Biochemist: The target is the UPF0235 protein Plabr_2117 from Rubinisphaera, or possibly one domain of it: MSEASGENAVAIEQTDENGVLLPLRVTPGAKRNAVGGVHDGALKVAVTQIAERGKANQQVLKILAKALGLKKSQLTLVSGETSRNKRIACRDVSAAELLQRISNLPANG

The starting design is an 85-residue minibinder: SQLRLRREVIILLKPMKKMMLRVIEQYKKTGDVEEMIRRMKSIRRVYGAVFEDIVKGMNEKNRKWAERRLGKLMKEIGRRVKEAQ

This is the structural model for those sequences.
């Protein structure tokens, strides 16, 4: 497995609309919901839902919002609707604040 | 405002330090220096990009203040890495 074990920071990006782009790596069908840990620069999210469309994506947003202390309305799925590699736009939170909240998550979910 | 931007630097540097200290603690447990270097570079890249975005809005005085605070952090991390080796 060519896991990038040196990847320790989530590679967030500033957007032009005062938002932050947050890359996710989603594990569907997990035993438990969890947020934390890094995979190739992406924040790991595990969900119990098996499907990666519709309800599974809504479960990801709900769990992510709770973990980061954000409102679900601040999160928009902008790419990766059917992929484990997703990009989430986070509005009304600075990049520095988002990194601080990510740093408070458990390291491996 | 310049005061808000200074606060953003402080907010940024806290988790940056926290993550770097975690890398050092993992290195103490594993002895894997290549992993430590990769993790430190990853943190520097991500947090460095955010730092540069913040300082773009700062006047010269505050930019120098911010760079000095980052420099102090990096010196402290360097000292702790040396102590862990």
């Amino acid at each position: 497995m060519s896991e990038a074990s040196g990847e320790n920071a989530v590679a967030i990006e500033q957007t032009d609309e005062n938002g932050v782009l947050l890359p996710l790596r989603v594990t569907p069908g997990a035993k438990r919901n969890a947020v934390g840990g890094v995979h190739d620069g992406a924040l790991k999210v595990a969900v119990t839902q098996i499907a990666e469309r519709g309800k599974a994506n809504q479960q990801v947003l709900k769990i992510l919002a709770k973990a980061l202390g954000l409102k679900k309305s601040q999160l928009t799925l902008v790419s990766g609707e059917t992929s484990r590699n997703k990009r989430i736009a986070c509005r009304d939170v600075s990049a520095a604040e988002l990194l601080q909240r990510i740093s408070n998550l458990p390291a491996n979910g | 405002s310049q005061l808000r931007l200074r606060r953003e630097v402080i907010i940024l540097l806290k988790p940056m330090k926290k993550m770097m200290l975690r890398v050092i603690e993992q290195y103490k447990k594993t002895g894997d220096v290549e992993e430590m270097i990769r993790r430190m570079k990853s943190i520097r890249r991500v947090y460095g990009a955010v730092f540069e975005d913040i300082v773009k809005g700062m006047n010269e005085k505050n930019r120098k203040w911010a760079e000095r605070r980052l420099g102090k952090l990096m010196k402290e991390i360097g000292r702790r890495v040396k102590e862990a080796q």

Where does it sit?

Structural biologist: Binder helix 1 lies along the target helix spanning Ala95 to Asn104. Binder helix 2 meets that same helix and the target's N-terminal loop around Asn8 and Ala9. All structures and outcomes here are predicted rather than measured.

Biochemist: The first variant combines L12V in helix 1 with R39Y in helix 2. What happens?

Structural biologist: The pair is predicted to be tolerated, without gain, so the start remains the running best. Val12 rests against target Ala96 as leucine does, and Tyr39 keeps arginine's contact with target Asn8 while adding Gly6. Binder Ser42 gains hydrogen bonds to the loop and Val50 reaches target Leu99, but binder Met19 leaves target Ala9.

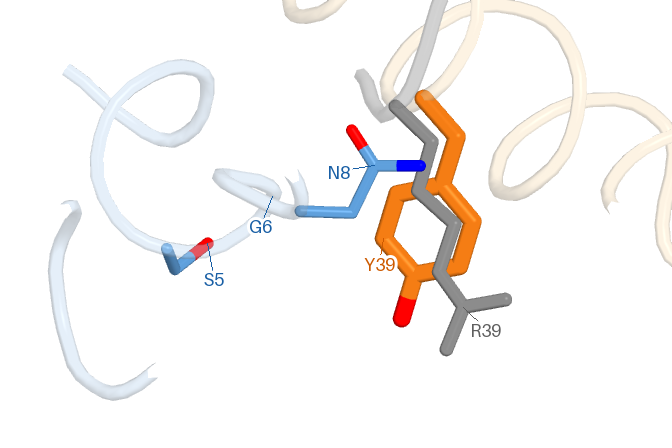
R39Y beside target Ser5, Gly6 and Asn8, with the old side chain gray, the new one orange and target residues blue. In every panel, a dashed line is a polar contact in that particular model; the discussion ignores those that don't recur across predictions.

Biochemist: What about P15D, in helix 1?

Structural biologist: The modelled interface deteriorates sharply. Binder Pro15 nestles against target Leu99 and Gln100, whereas with aspartate the binder cannot be placed reliably. Burying a charge beside leucine is probably costly.

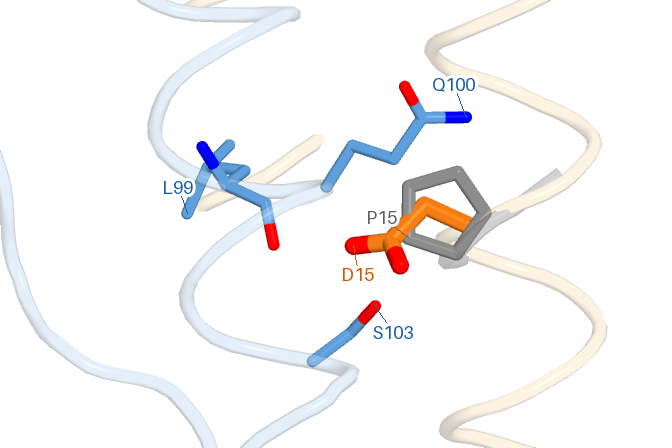
P15D overlaid on the earlier pose, with target Leu99, Gln100 and Ser103.

Biochemist: And L12G, one turn back?

Structural biologist: It underperforms badly in silico, with no dependable pose. Glycine removes the side chain that covers target Ala96, and its flexibility may also weaken helix 1.

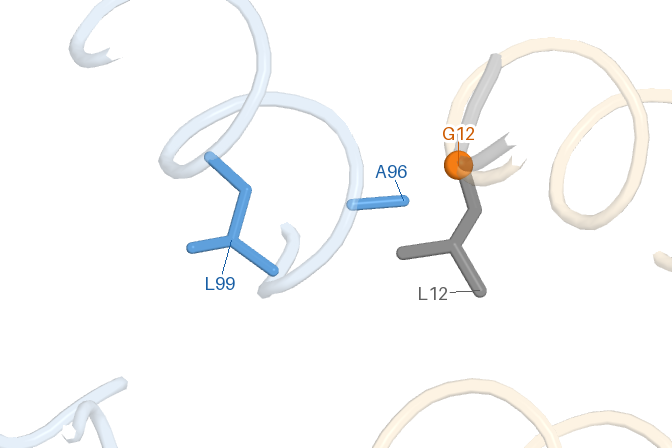
L12G superimposed on the earlier pose, near target Ala96 and Leu99.

Biochemist: How does the uncharged substitution P15Q fare?

Structural biologist: It is computed to be strongly unfavorable. Proline's fit against target Leu99 and Gln100 gives way to an uncertain placement. Charge alone therefore cannot explain this position, and size or polarity likely matters.

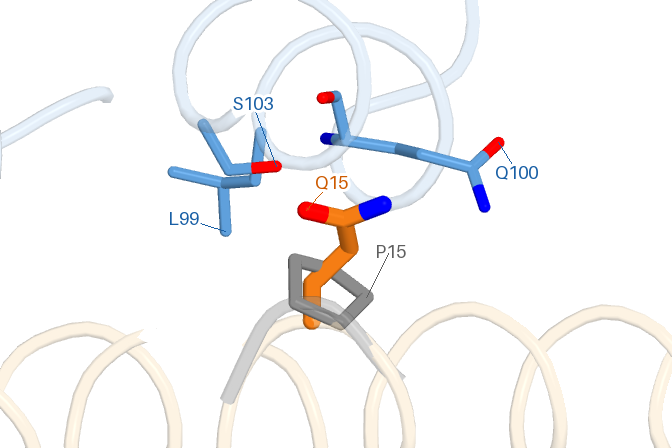
P15Q laid over the earlier pose, with target Leu99, Gln100 and Ser103.

Biochemist: K18E reverses a charge in helix 1. What follows?

Structural biologist: It is predicted to be severely damaging. Binder Lys18 donates hydrogen bonds to target Asn104 and the backbone of Ser103, and the variant has no convincing docked arrangement. Glutamate cannot donate such bonds, which plausibly explains the loss.

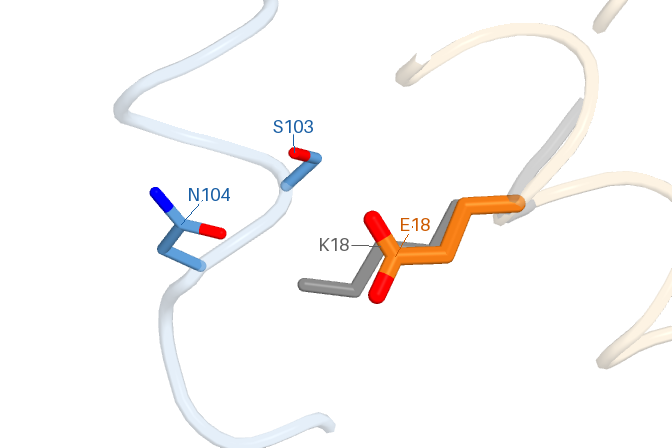
K18E on the earlier pose, beside target Ser103 and Asn104.

Biochemist: What does I43L do in helix 2?

Structural biologist: The modelled interface improves, making this the running best. Isoleucine contacts target Asn8, while leucine reaches Ala9 as well. Binder Met19 also shifts from target Ala9 to Ser103. Branching farther from the backbone may let the same hydrophobic volume fit the loop better.

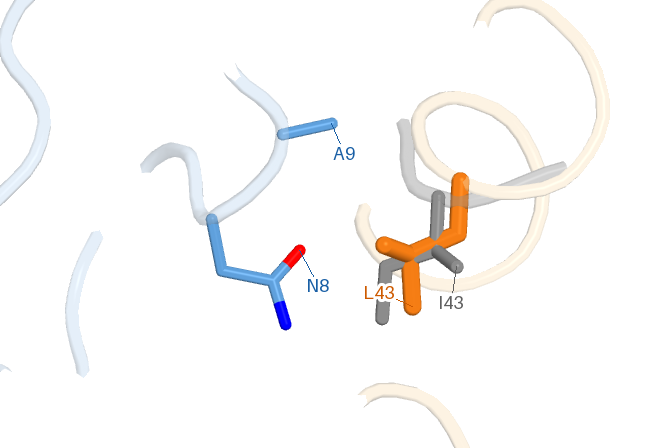
I43L with target Asn8 and Ala9.

Biochemist: With Leu43 carried forward, what about L12E plus R22S, both in helix 1?

Structural biologist: Together they are computed to be highly unfavorable, leaving the pose unresolved. In the running best, Leu12 covers target Ala96, while Arg22 only grazes target Ser103. A carboxylate against alanine seems a poor match, but either substitution could contribute.

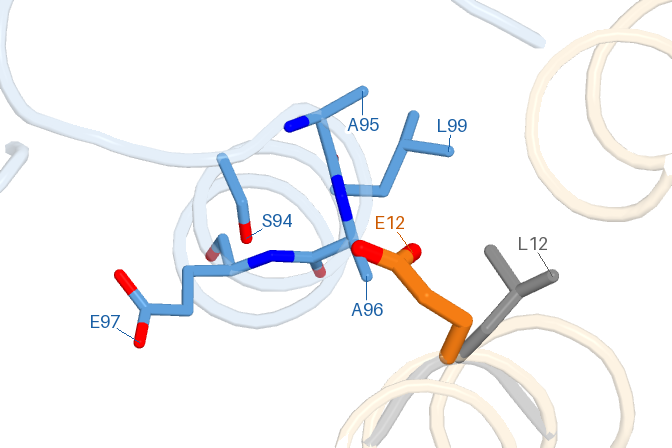
L12E overlaid on the earlier pose, with target Ser94, Ala95, Ala96, Glu97 and Leu99.

Biochemist: And R39N in helix 2?

Structural biologist: It outperforms the running best in silico and replaces it. Binder Arg39 by now only skims target Ala4, Ser5, Gly6 and Asn8, whereas Asn39 settles against Asn8. A shorter, uncharged side chain may sit more easily beside this loop.

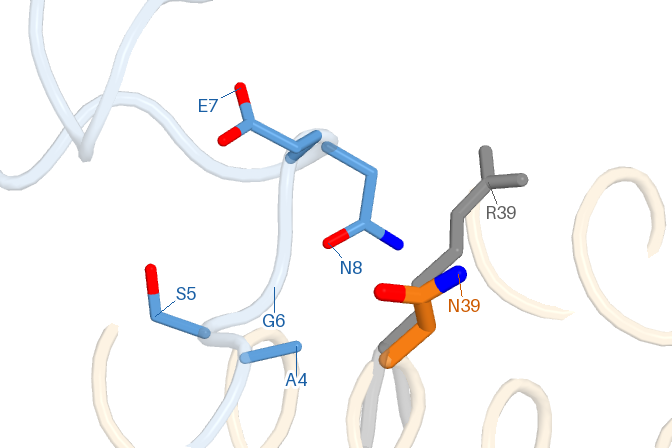
R39N alongside target Ala4 through Asn8.

Biochemist: The design now carries Leu43 and Asn39. What does I37E add in the same helix?

Structural biologist: The modelled interface is essentially unchanged, and the substitution is not kept. Neither side chain makes lasting contact with the target, which probably explains the indifference.

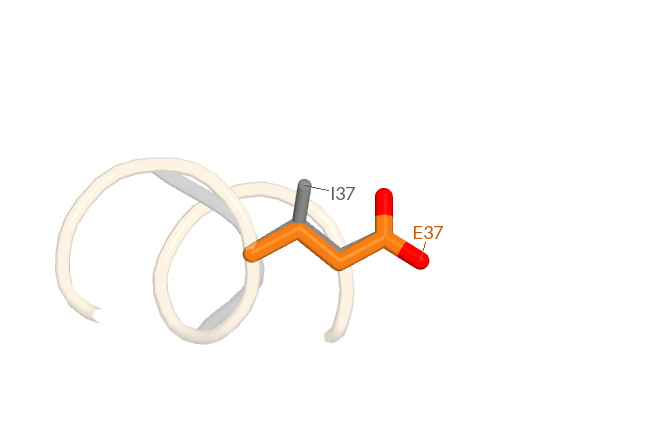
I37E, with no target residue near enough to draw.

Biochemist: What about I11L in helix 1 with I54Y in helix 2?

Structural biologist: The combination is computed to be neutral, so the running best stands. Binder Ile11 sits against target Ala96 and Gln100, which leucine merely brushes. Meanwhile Tyr54 turns a marginal contact with target Ala96 into packing and a hydrogen bond to its backbone. The loss and gain may cancel.

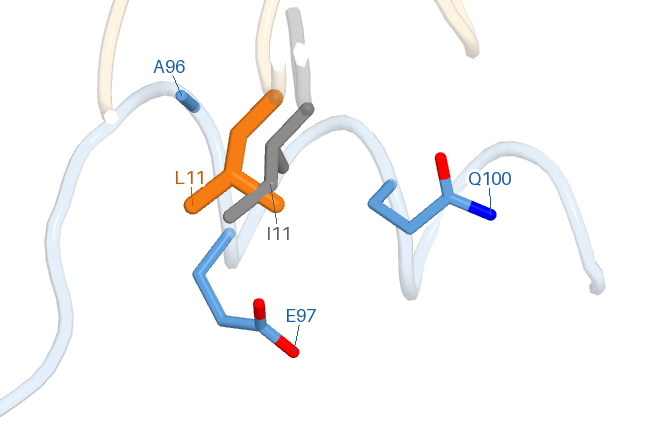
I11L near target Ala96, Glu97 and Gln100.

Biochemist: L12F puts an aromatic ring on helix 1. How does that go?

Structural biologist: It is predicted to be very damaging. Leucine fits against target Ala96, but phenylalanine yields no trustworthy pose. Hydrophobicity is apparently not enough, and the ring may be too bulky.

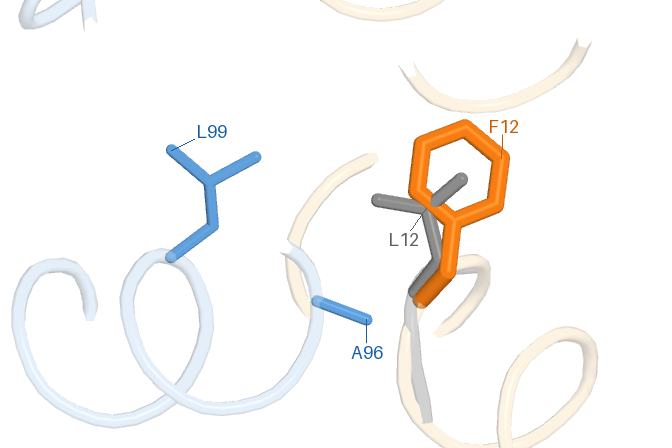
L12F superimposed on the earlier pose, with target Ala96 and Leu99.

Biochemist: And R38V in helix 2?

Structural biologist: It is predicted to be tolerated, with no advantage, and is not carried forward. Arginine just reaches target Ser5 and valine just reaches Gly6, so this position looks peripheral.

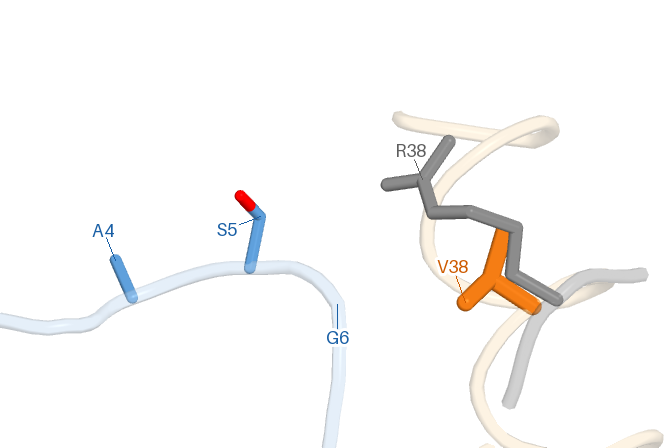
R38V beside target Ala4, Ser5 and Gly6.

Biochemist: What comes of R22L in helix 1 together with A49Q in helix 2?

Structural biologist: The variant underperforms by a wide margin in silico. Binder Arg22 and Ala49 lightly touch target Ser103 and Gln14, respectively, and neither replacement holds a contact. Binder Leu43 also loses target Asn8, although new polar contacts appear, including a salt bridge from binder Arg45 to target Glu7. These shifts do not readily explain so large a drop.

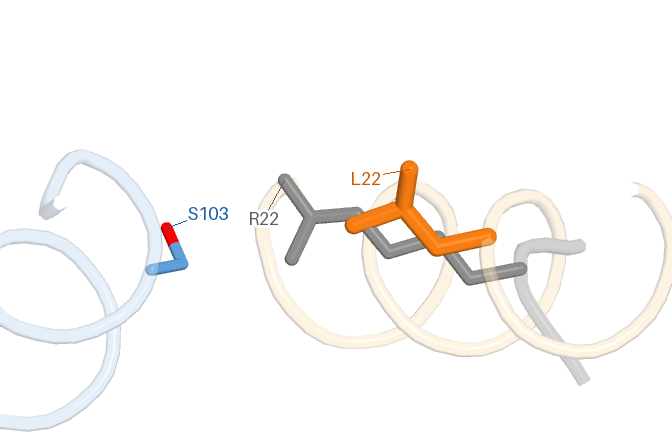
R22L with target Ser103.

Biochemist: How about P15I in helix 1 with S42K in helix 2?

Structural biologist: The modelled interface deteriorates greatly, and the placement becomes uncertain. Beforehand, binder Pro15 meets target Leu99 and Gln100, while binder Ser42 lies loosely by target Gly6, Asn8 and Ala9. Both replacements are larger, so either might crowd the target.

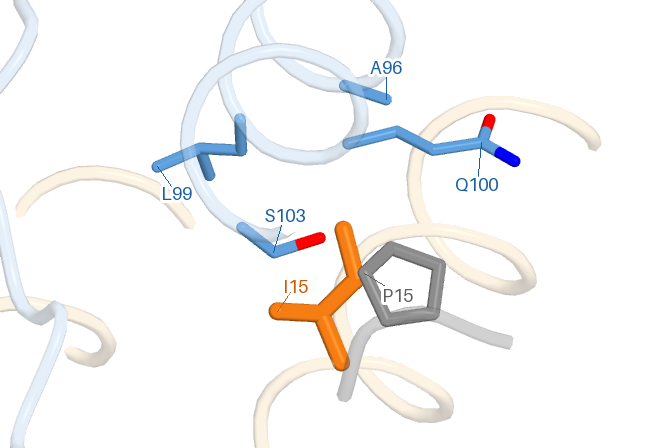
P15I among target Ala96, Leu99, Gln100 and Ser103.

Biochemist: What does N39L do in helix 2?

Structural biologist: It roughly matches the running best in silico, so Asn39 stays. Packing moves from target Asn8 to Glu7, suggesting that the loop accepts a similarly sized side chain without an amide.

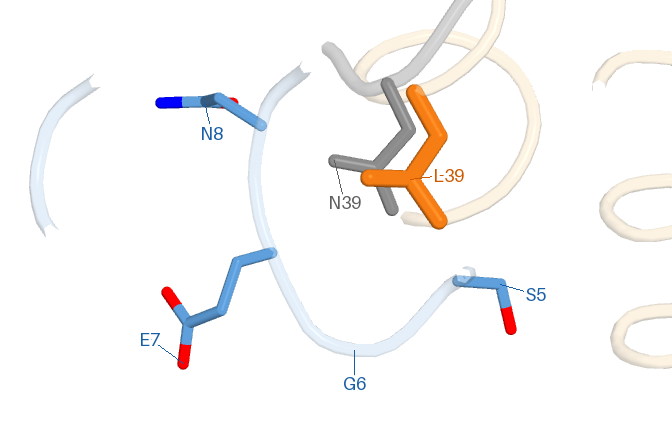
N39L beside target Ser5, Gly6, Glu7 and Asn8.

Biochemist: And E8H, early in helix 1?

Structural biologist: That is computed to be markedly unfavorable. Binder Glu8 hydrogen-bonds to target Ser94, whereas histidine makes only glancing contact with Ser94 and Ala96. A carboxylate is a good acceptor and may also suit the partial positive charge at the start of the target helix.

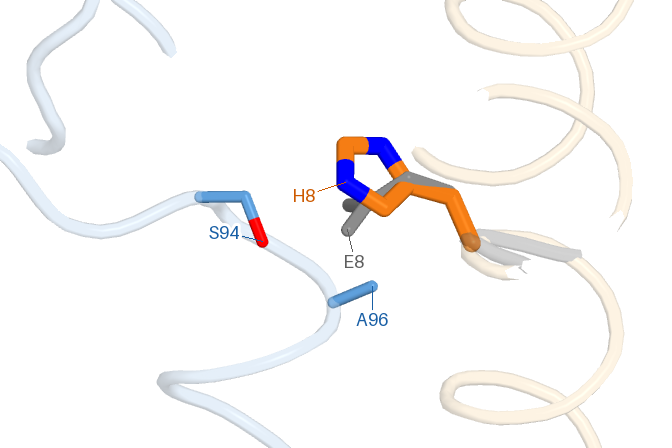
E8H with target Ser94 and Ala96.

Biochemist: What about P15F in helix 1 with Y47E in helix 2?

Structural biologist: The pair is predicted to be heavily damaging, and no reliable pose emerges. Binder Pro15 and Tyr47 both lean on target Leu99. Added bulk at one position and charge at the other could each spoil that nonpolar patch.

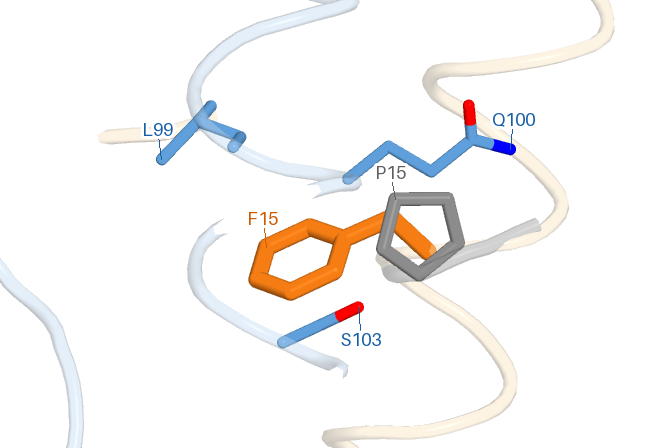
P15F laid over the earlier pose, with target Leu99, Gln100 and Ser103.

Biochemist: And P15A in helix 1 with V33K in helix 2?

Structural biologist: This variant is predicted to be advantageous and becomes the running best. Ala15 keeps proline's contact with target Gln100 but gives up Leu99, while neither Val33 nor Lys33 steadily engages the target. Alanine may regularize the helix while staying small, and lysine may suit an exposed position, but their contributions cannot be separated.

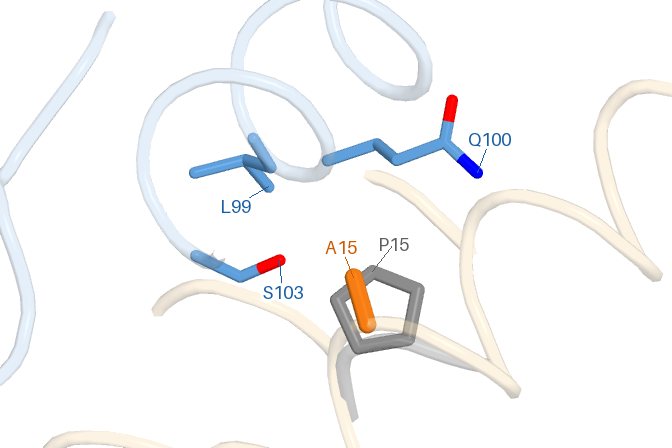
P15A near target Leu99, Gln100 and Ser103.

Biochemist: Which design is best overall?

Structural biologist: That one, which carries P15A, V33K, R39N and I43L: SQLRLRREVIILLKAMKKMMLRVIEQYKKTGDKEEMIRNMKSLRRVYGAVFEDIVKGMNEKNRKWAERRLGKLMKEIGRRVKEAQ

It far outperforms the start in silico, and its interface is confidently predicted.

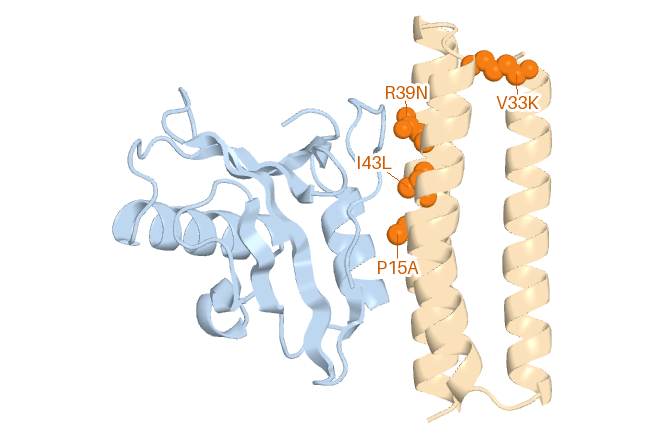
The final complex, with the target pale blue, the binder pale orange and the side chains from P15A, V33K, R39N and I43L as orange spheres.

Biochemist: So what does this target want from a binder?

Structural biologist: The predictions favor a closely fitted, largely nonpolar center flanked by hydrogen bonds. Binder Ile11 and Leu12 cover target Ala96, while binder Val46, Tyr47 and Val50 surround target Leu99. Binder position 12 appears to need a medium aliphatic side chain, and position 15 a small nonpolar one. At one end of the target helix, binder Glu8 supplies an acceptor for target Ser94. At the other, binder Lys18 and Arg22 supply donors for the target backbone around Ser103.

Against the target loop, the predictions favor leucine at binder position 43 and a modestly sized, uncharged residue at 39, where asparagine ends up hydrogen-bonding to the backbone of target Gly6 and Glu7. Binder positions 37 and 38 look more permissive. The changes to avoid, by these predictions, are glycine, an aromatic ring or probably a charge at 12, polar or probably bulky residues at 15, histidine at 8 and charge reversal at 18.